Designing a minibinder for a YokE-like PH domain

This site on the YokE-like PH domain-containing protein from Pseudoleptotrichia goodfellowii mixes greasy phenylalanines and methionines with charged side chains and exposed backbone. A binder has to bury the nonpolar surface without stranding polar groups away from water or a partner.

The target sequence is MNSDRNNEQDESIIKFFEENNIIYEKNYLFVMGFVKVEPMDYFIRAITFRFMPLHYIVLFEKDEIKFYGFKSFKFHPNPELIIKKSEIAEIKLTNNNFLGKLKIFTKSSEEKIKTYDFKVIVGNRKWTKENLEYLRNSEWSSKMI

The starting 90-residue minibinder is MLKELRKELREFLKPYFDDDDDDYFPNYFGRPDFVSPFDDEEDVKAFAKLYEVAEKVLNELYYDGKITAKEYDLEMAVAFNLFELYLALQ

Backbone model:
Amino acid sequence: MNSDRNNEQDESIIKFFEENNIIYEKNYLFVMGFVKVEPMDYFIRAITFRFMPLHYIVLFEKDEIKFYGFKSFKFHPNPELIIKKSEIAEIKLTNNNFLGKLKIFTKSSEEKIKTYDFKVIVGNRKWTKENLEYLRNSEWSSKMI
Amino acid sequence: MLKELRKELREFLKPYFDDDDDDYFPNYFGRPDFVSPFDDEEDVKAFAKLYEVAEKVLNELYYDGKITAKEYDLEMAVAFNLFELYLALQ
């Protein structure tokens, strides 16, 4: 049941790329990041709810990594985050049985954001395991630790 | 008590998911800081189990027509925030 929907997810991602004239190979992953949100004022537990989970399709192009938002089963064609390869000092890309890690360390000390930390949604997605292998054998491997 | 906490979380989070405009998500604080609220291996393993269960349950509800896509996102966010609270109480 979930494996069928995971295959449908890959098909929907490919449809999104093709509809928007985005060139792709096996160079994309489904990831989740956490973003701080405004704290609530009146409950002590509100302080611990300051993280919003956000999903993205991350695409490793030749010279940059683009993050396309995914919300309410819809992909957004304008990337919310673009990180240029020249700005990247190193990438940590790991997978385990259910969740991987994508951590991008940037070179610029002038930026307020030095590290981008995402969880890679692997689960039972065969396409994700294939794409992780593809990326580790790509030109992006020179940035990987 | 847990039911009331879930209700308050849902009300707090709902505005982030009720927006019908074409933007994916408001760019909070301009350039977002993507941080990991947990990196410990056991916490990551526990979170992975939560994600798998939540996805399975919410997928079933969504594809059966019992919840909307927005409700799916909201319930997922509520579950993750409850998990983070659980970690904080350890």

All structures and outcomes here come from computation, with no affinity measured. Each step edits the binder and is compared with the parent sequence, meaning the best design so far.

Step 1 changes tyrosine 51 to tryptophan, and the variant is predicted to bind much more weakly. In helix 2, Tyr51 lies against target Met32, His55 and Ile121 and hydrogen bonds to the histidine. The variant cannot be placed reliably, perhaps because the larger ring fits poorly.

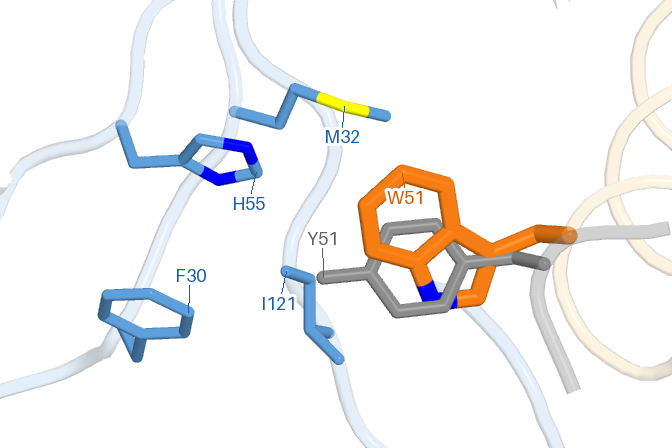
Tyrosine 51 (gray) to tryptophan (orange), with target Phe30, Met32, His55 and Ile121 in blue. The close-ups each come from a single predicted structure, whose polar contacts are dashed; the text goes by what most predictions agree on, which may be fewer bonds.

Step 2 combines phenylalanine 29 to aspartate with tyrosine 63 to phenylalanine, leaving predicted binding about the same. Loop position 29 has no consistent contact either way. Both rings at 63 rest against target Arg5, so the hydroxyl seems dispensable.

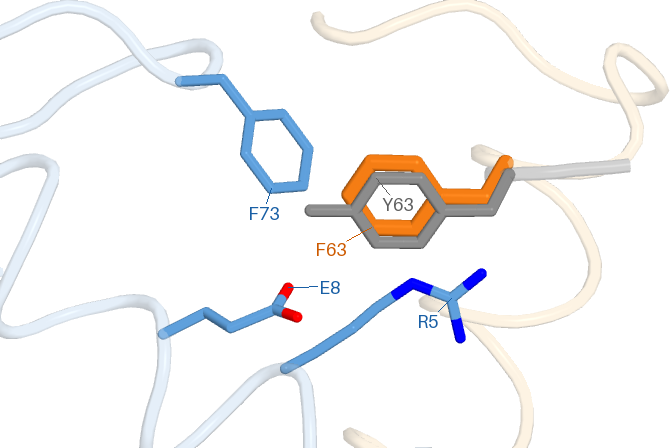
Tyrosine 63 to phenylalanine, with target Arg5, Glu8 and Phe73.

Step 3, asparagine 81 to leucine in helix 3, makes little difference to predicted binding. Leucine still touches target Phe49 but cannot hydrogen bond to the target's Phe51 backbone. Binder Glu84 gains bonds to that stretch of backbone, which may compensate.

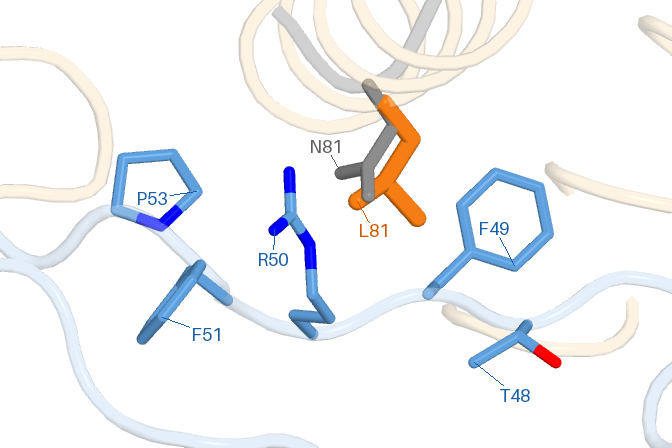
Asparagine 81 to leucine, with target Phe49, Arg50 and Phe51.

Step 4 changes aspartate 39 to tyrosine, and predicted binding is far weaker. The loop aspartate forms salt bridges with target Lys101 and Lys119, while the variant has no dependable bound arrangement. A bulky neutral ring may be a poor match for these lysines.

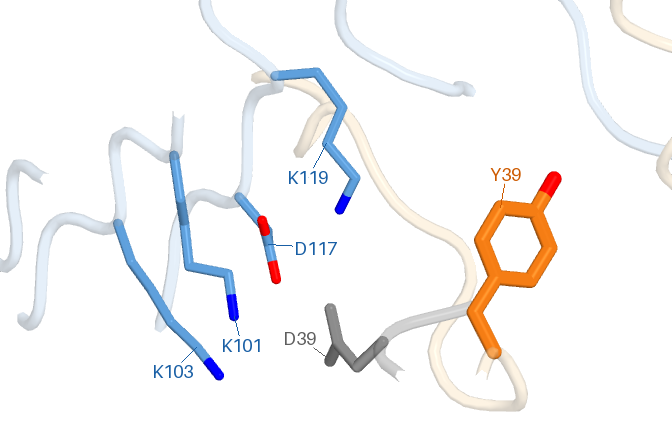
Aspartate 39 to tyrosine, overlaid on the parent pose, with target Lys101, Asp117 and Lys119.

In step 5, tyrosine 16 to serine leaves predicted affinity essentially unchanged. This helix 1 position gives up packing against target Val37 and Met52, while its backbone bonds to target Lys71. New contacts elsewhere may offset the missing ring.

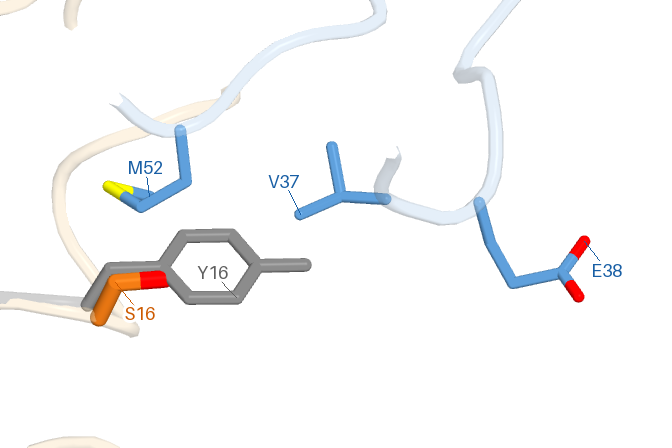
Tyrosine 16 to serine, with target Val37, Glu38 and Met52.

Step 6 pairs aspartate 39 to tyrosine with asparagine 81 to valine, and the design is predicted to bind more weakly. It docks differently: Tyr39 has no lasting partner, and Val81 meets target Met32 and Pro53 instead of Phe49 and the Phe51 backbone. Step 4 makes tyrosine the suspect, but valine is untested alone.

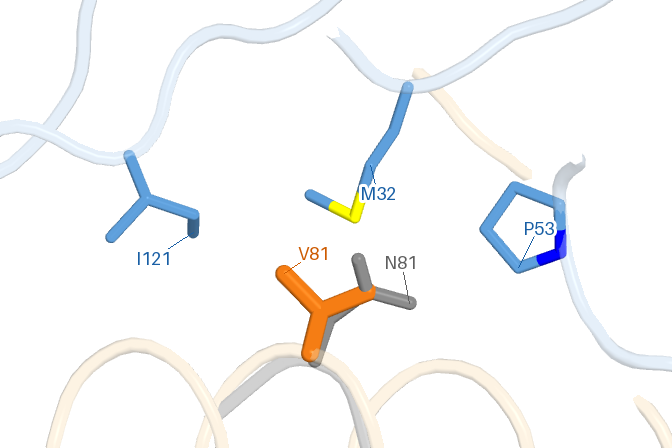
Asparagine 81 to valine, with the parent overlaid on the new pose, beside target Met32, Pro53 and Ile121.

With alanine 48 to phenylalanine, step 7 is predicted to bind more weakly. Alanine in helix 2 touches target Leu99, and the ring also reaches Phe98 and Gly123. Binder Asn59 loses target Arg5, so the added bulk may shift the helix.

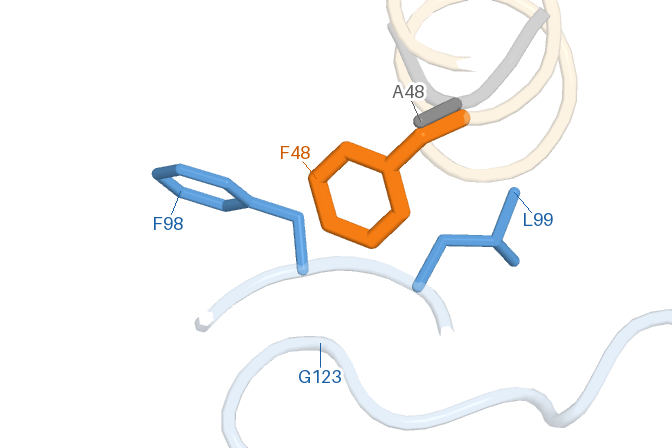
Alanine 48 to phenylalanine, with target Phe98, Leu99 and Gly123.

Step 8 changes glutamate 84 to phenylalanine, and the result is predicted to bind more tightly. The helix 3 glutamate lies against target Phe51, whereas the ring meets both Phe34 and Phe51 of the target. Replacing a charge with an aromatic face plausibly suits this oily patch. The edit joins the parent sequence.

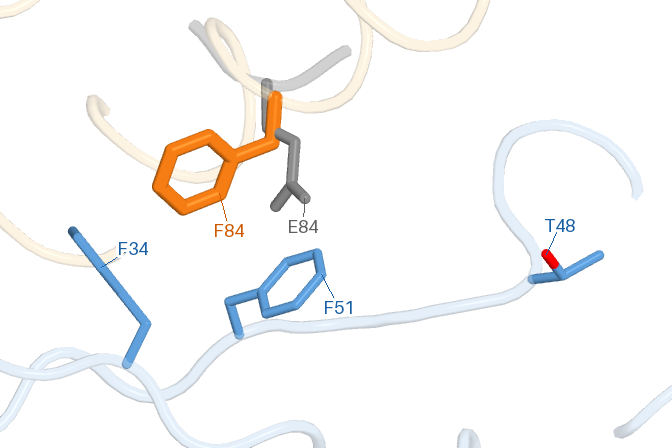
Glutamate 84 to phenylalanine, with target Phe34, Thr48 and Phe51.

Step 9, phenylalanine 25 to tyrosine, is predicted to bind about as well as the parent sequence. The loop residue leaves target Leu54 for Gly69, Lys71, His76 and Glu80, apparently an even trade for more polar surroundings.

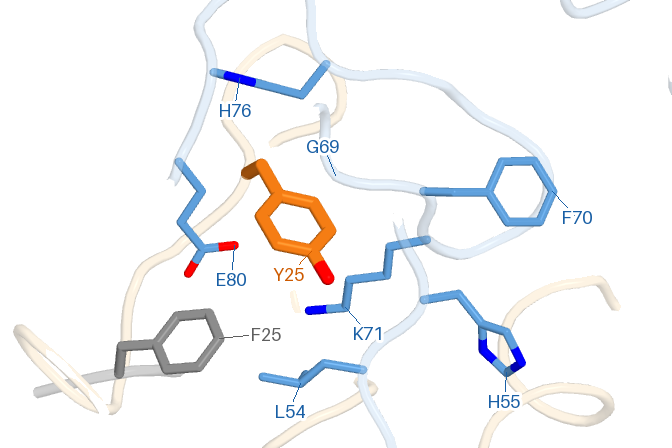
Phenylalanine 25 to tyrosine, with the parent overlaid on the new pose, beside target Leu54, Lys71, His76 and Glu80.

Step 10 combines phenylalanine 47 to glutamine with lysine 70 to phenylalanine, and predicted affinity falls sharply. Binder Phe47 nestles against target Met32, Phe34 and Leu99, while Lys70 only grazes target Ser72. No reliable complex emerges. A polar amide in that greasy cluster is the likelier cause, though the edits are not separated.

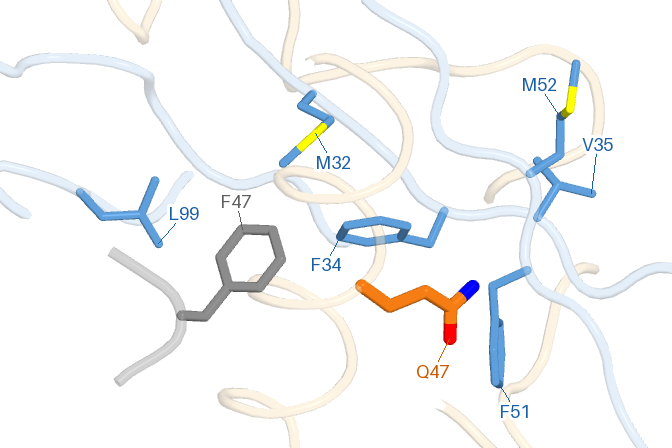
Phenylalanine 47 to glutamine, overlaid on the parent pose, with target Met32, Phe34 and Leu99.

Step 11 takes phenylalanine 12 to tyrosine, with no clear change in predicted binding. The helix 1 ring keeps target Val37 and Arg50, swaps Pro39 for Met40, and bonds to the Glu38 backbone. That hydrogen bond may only repay the cost of taking a hydroxyl out of water.

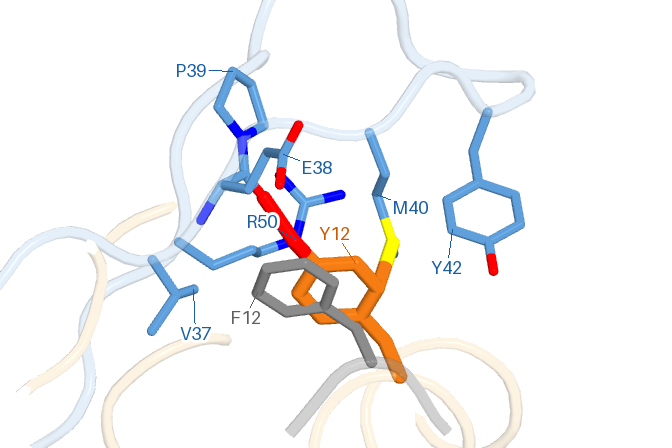
Phenylalanine 12 to tyrosine, with target Val37, Glu38, Met40 and Arg50.

Step 12 joins tyrosine 63 to phenylalanine with aspartate 73 to glutamate, and the pair is predicted to bind far more weakly. Asp73 in helix 3 hydrogen bonds to the side chain and backbone of target Ser72, but the variant's placement is uncertain. Since step 2 tolerates Phe63, glutamate's extra length is the probable problem.

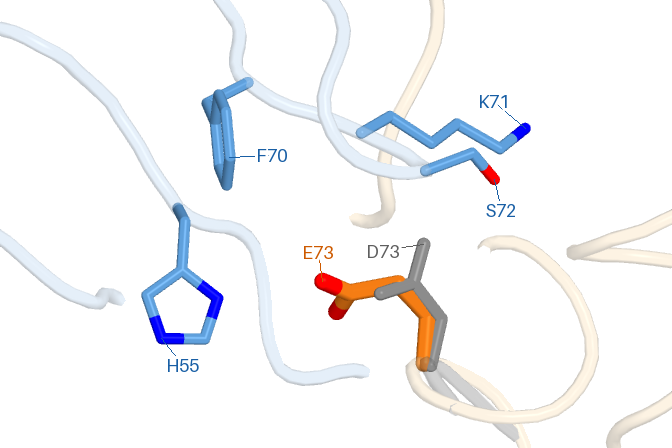
Aspartate 73 to glutamate, overlaid on the parent pose, with target His55, Lys71 and Ser72.

In step 13, phenylalanine 47 to alanine and phenylalanine 80 to methionine greatly weaken predicted binding. Both rings normally cover target Met32 and Phe34. Ala47 merely brushes target Leu99, Met80 keeps only target Phe34, and the binder loop loses its backbone bond to target Asp117. The pair seems to hollow out the interface, with each edit's share unknown.

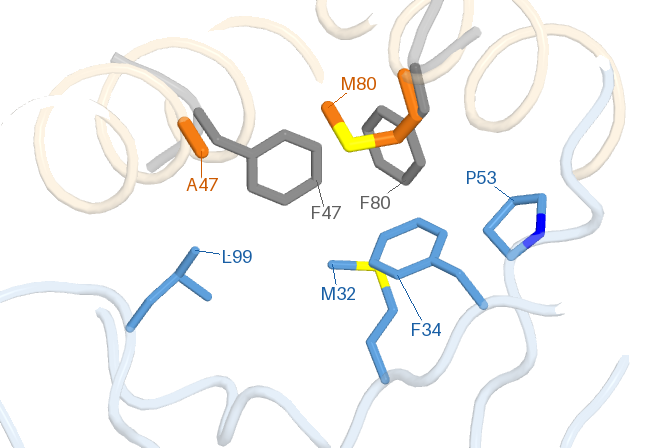
Phenylalanine 47 to alanine and phenylalanine 80 to methionine, with target Met32, Phe34, Pro53 and Leu99.

Step 14, aspartate 73 to proline, is predicted to bind much more weakly. No trustworthy docking remains. Proline cannot reproduce the hydrogen bonds to target Ser72 and may also distort helix 3.

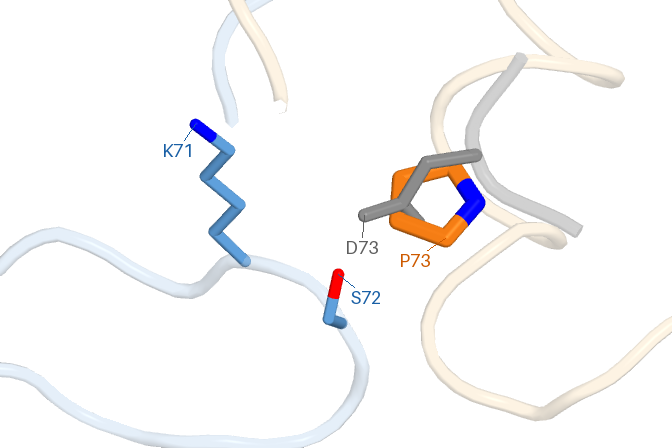
Aspartate 73 to proline, overlaid on the parent pose, with target Lys71 and Ser72.

Step 15 changes alanine 48 to lysine and tyrosine 72 to phenylalanine, giving much weaker predicted binding. Binder Ala48 touches target Phe98 and Leu99, and binder Tyr72 touches target Phe73, but the variant has no settled placement. Step 7 suggests that a large residue at 48 is unwelcome, although the lost hydroxyl could contribute.

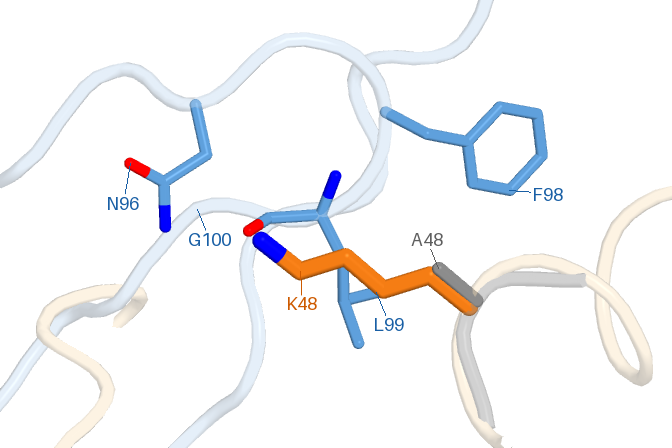
Alanine 48 to lysine, overlaid on the parent pose, with target Phe98 and Leu99.

Step 16 pairs phenylalanine 38 to valine with glutamate 52 to tryptophan, and predicted affinity holds level. Val38 keeps a backbone bond to target Lys119 but loses the packing there. Glu52 touches target Phe98, while tryptophan also bonds to its backbone and spreads over target Ile121, Val122, Gly123 and Arg125. Losses, including binder Tyr51's bond to target His55, may cancel the gains.

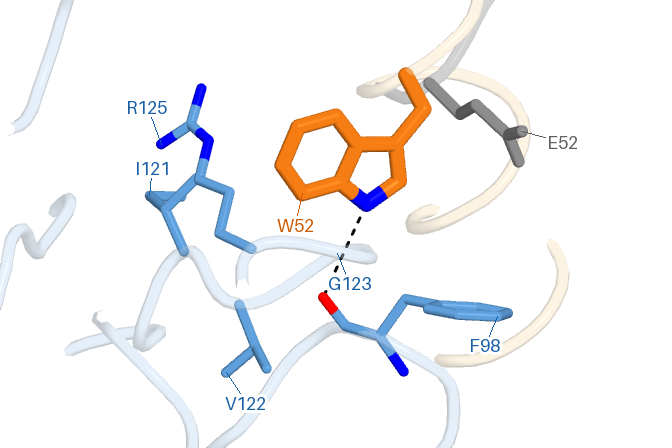
Glutamate 52 to tryptophan, with target Phe98, Ile121 and Arg125.

With leucine 13 to phenylalanine and phenylalanine 25 to tyrosine, step 17 is predicted to bind more tightly. Leu13 in helix 1 scarcely reaches target Phe51, whereas the ring lies against Arg50, Phe51 and Met52. Binder Tyr25 keeps target Leu54 and adds Met52 and Lys71. Since Tyr25 alone is neutral in step 9, Phe13 probably drives the gain, possibly with its help. Both edits enter the parent sequence.

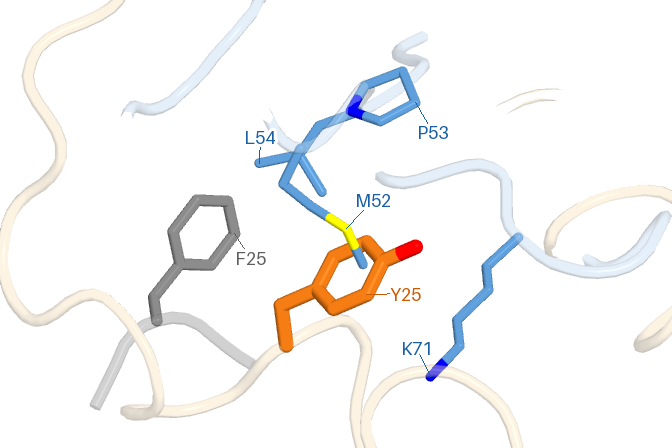
Phenylalanine 25 to tyrosine, with the parent overlaid on the new pose, beside target Met52, Leu54 and Lys71.

Step 18 combines aspartate 23 to histidine with tyrosine 51 to tryptophan, and the variant is predicted to bind more weakly. Loop position 23 only skims the target either way. Trp51 keeps target Ile121 and gains Phe98, but loses Met32 and the His55 hydrogen bond. Together with step 1, this suggests that tryptophan has an unsuitable shape.

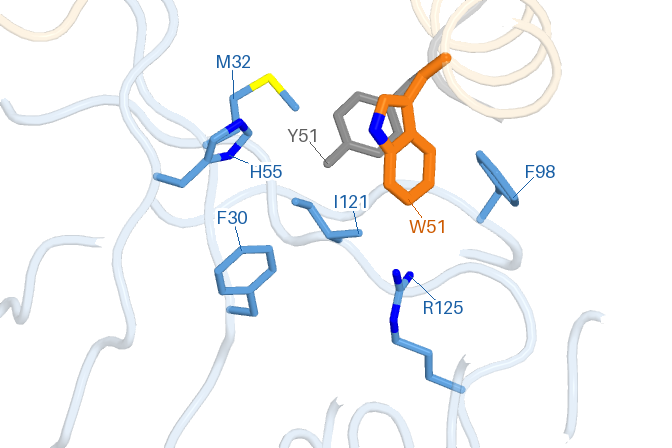
Tyrosine 51 to tryptophan, with target Met32, His55, Phe98 and Ile121.

Step 19 changes leucine 9 to glutamate and phenylalanine 34 to methionine, and predicted binding is comparable. Glu9 in helix 1 adds a salt bridge to the existing contact with target Arg50. Binder Met34 retains most of the ring's neighbours and the backbone bond to target Asp117, so a flexible nonpolar chain may suffice in this loop.

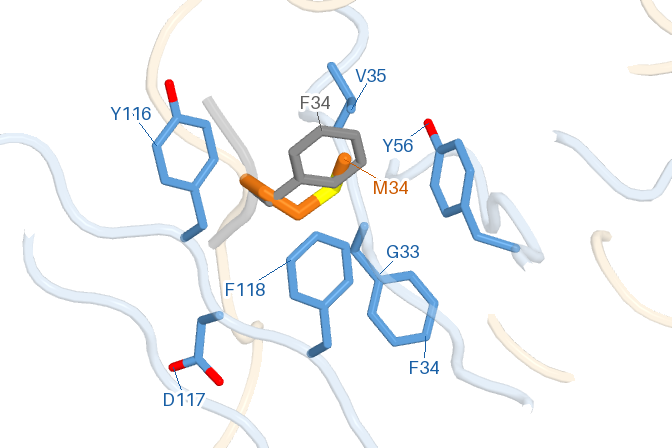
Phenylalanine 34 to methionine, with target Val35, Tyr56, Asp117 and Phe118.

The best design comes from step 17 and carries leucine 13 to phenylalanine, phenylalanine 25 to tyrosine and glutamate 84 to phenylalanine. It is predicted to bind much more tightly than the starting design.

Its sequence is MLKELRKELREFFKPYFDDDDDDYYPNYFGRPDFVSPFDDEEDVKAFAKLYEVAEKVLNELYYDGKITAKEYDLEMAVAFNLFFLYLALQ

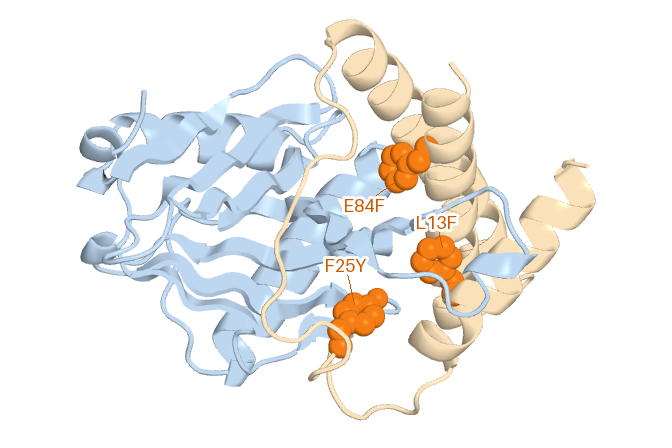
The final complex, with the target pale blue, the binder pale orange and the changed side chains as orange spheres.

For this target, the predictions favor aromatic coverage of the hydrophobic strands: binder Phe47 and Phe80 over target Met32 and Phe34, binder Phe84 against target Phe34 and Phe51, and probably binder Phe13 beside target Phe51 and Met52. They also favor tyrosine at binder position 51, a small residue at 48, aspartate at 73 facing target Ser72, and a nonpolar loop residue at 34 whose backbone pairs with target Asp117.

On the same predictions, the binder should avoid tryptophan at 51, tyrosine at 39, bulk at 48 and proline at 73, and probably glutamate at 73 and small or polar residues at 47. Extra contacts alone are a poor guide, since the modelled gains come where a new ring meets nonpolar target surface that is still incompletely covered.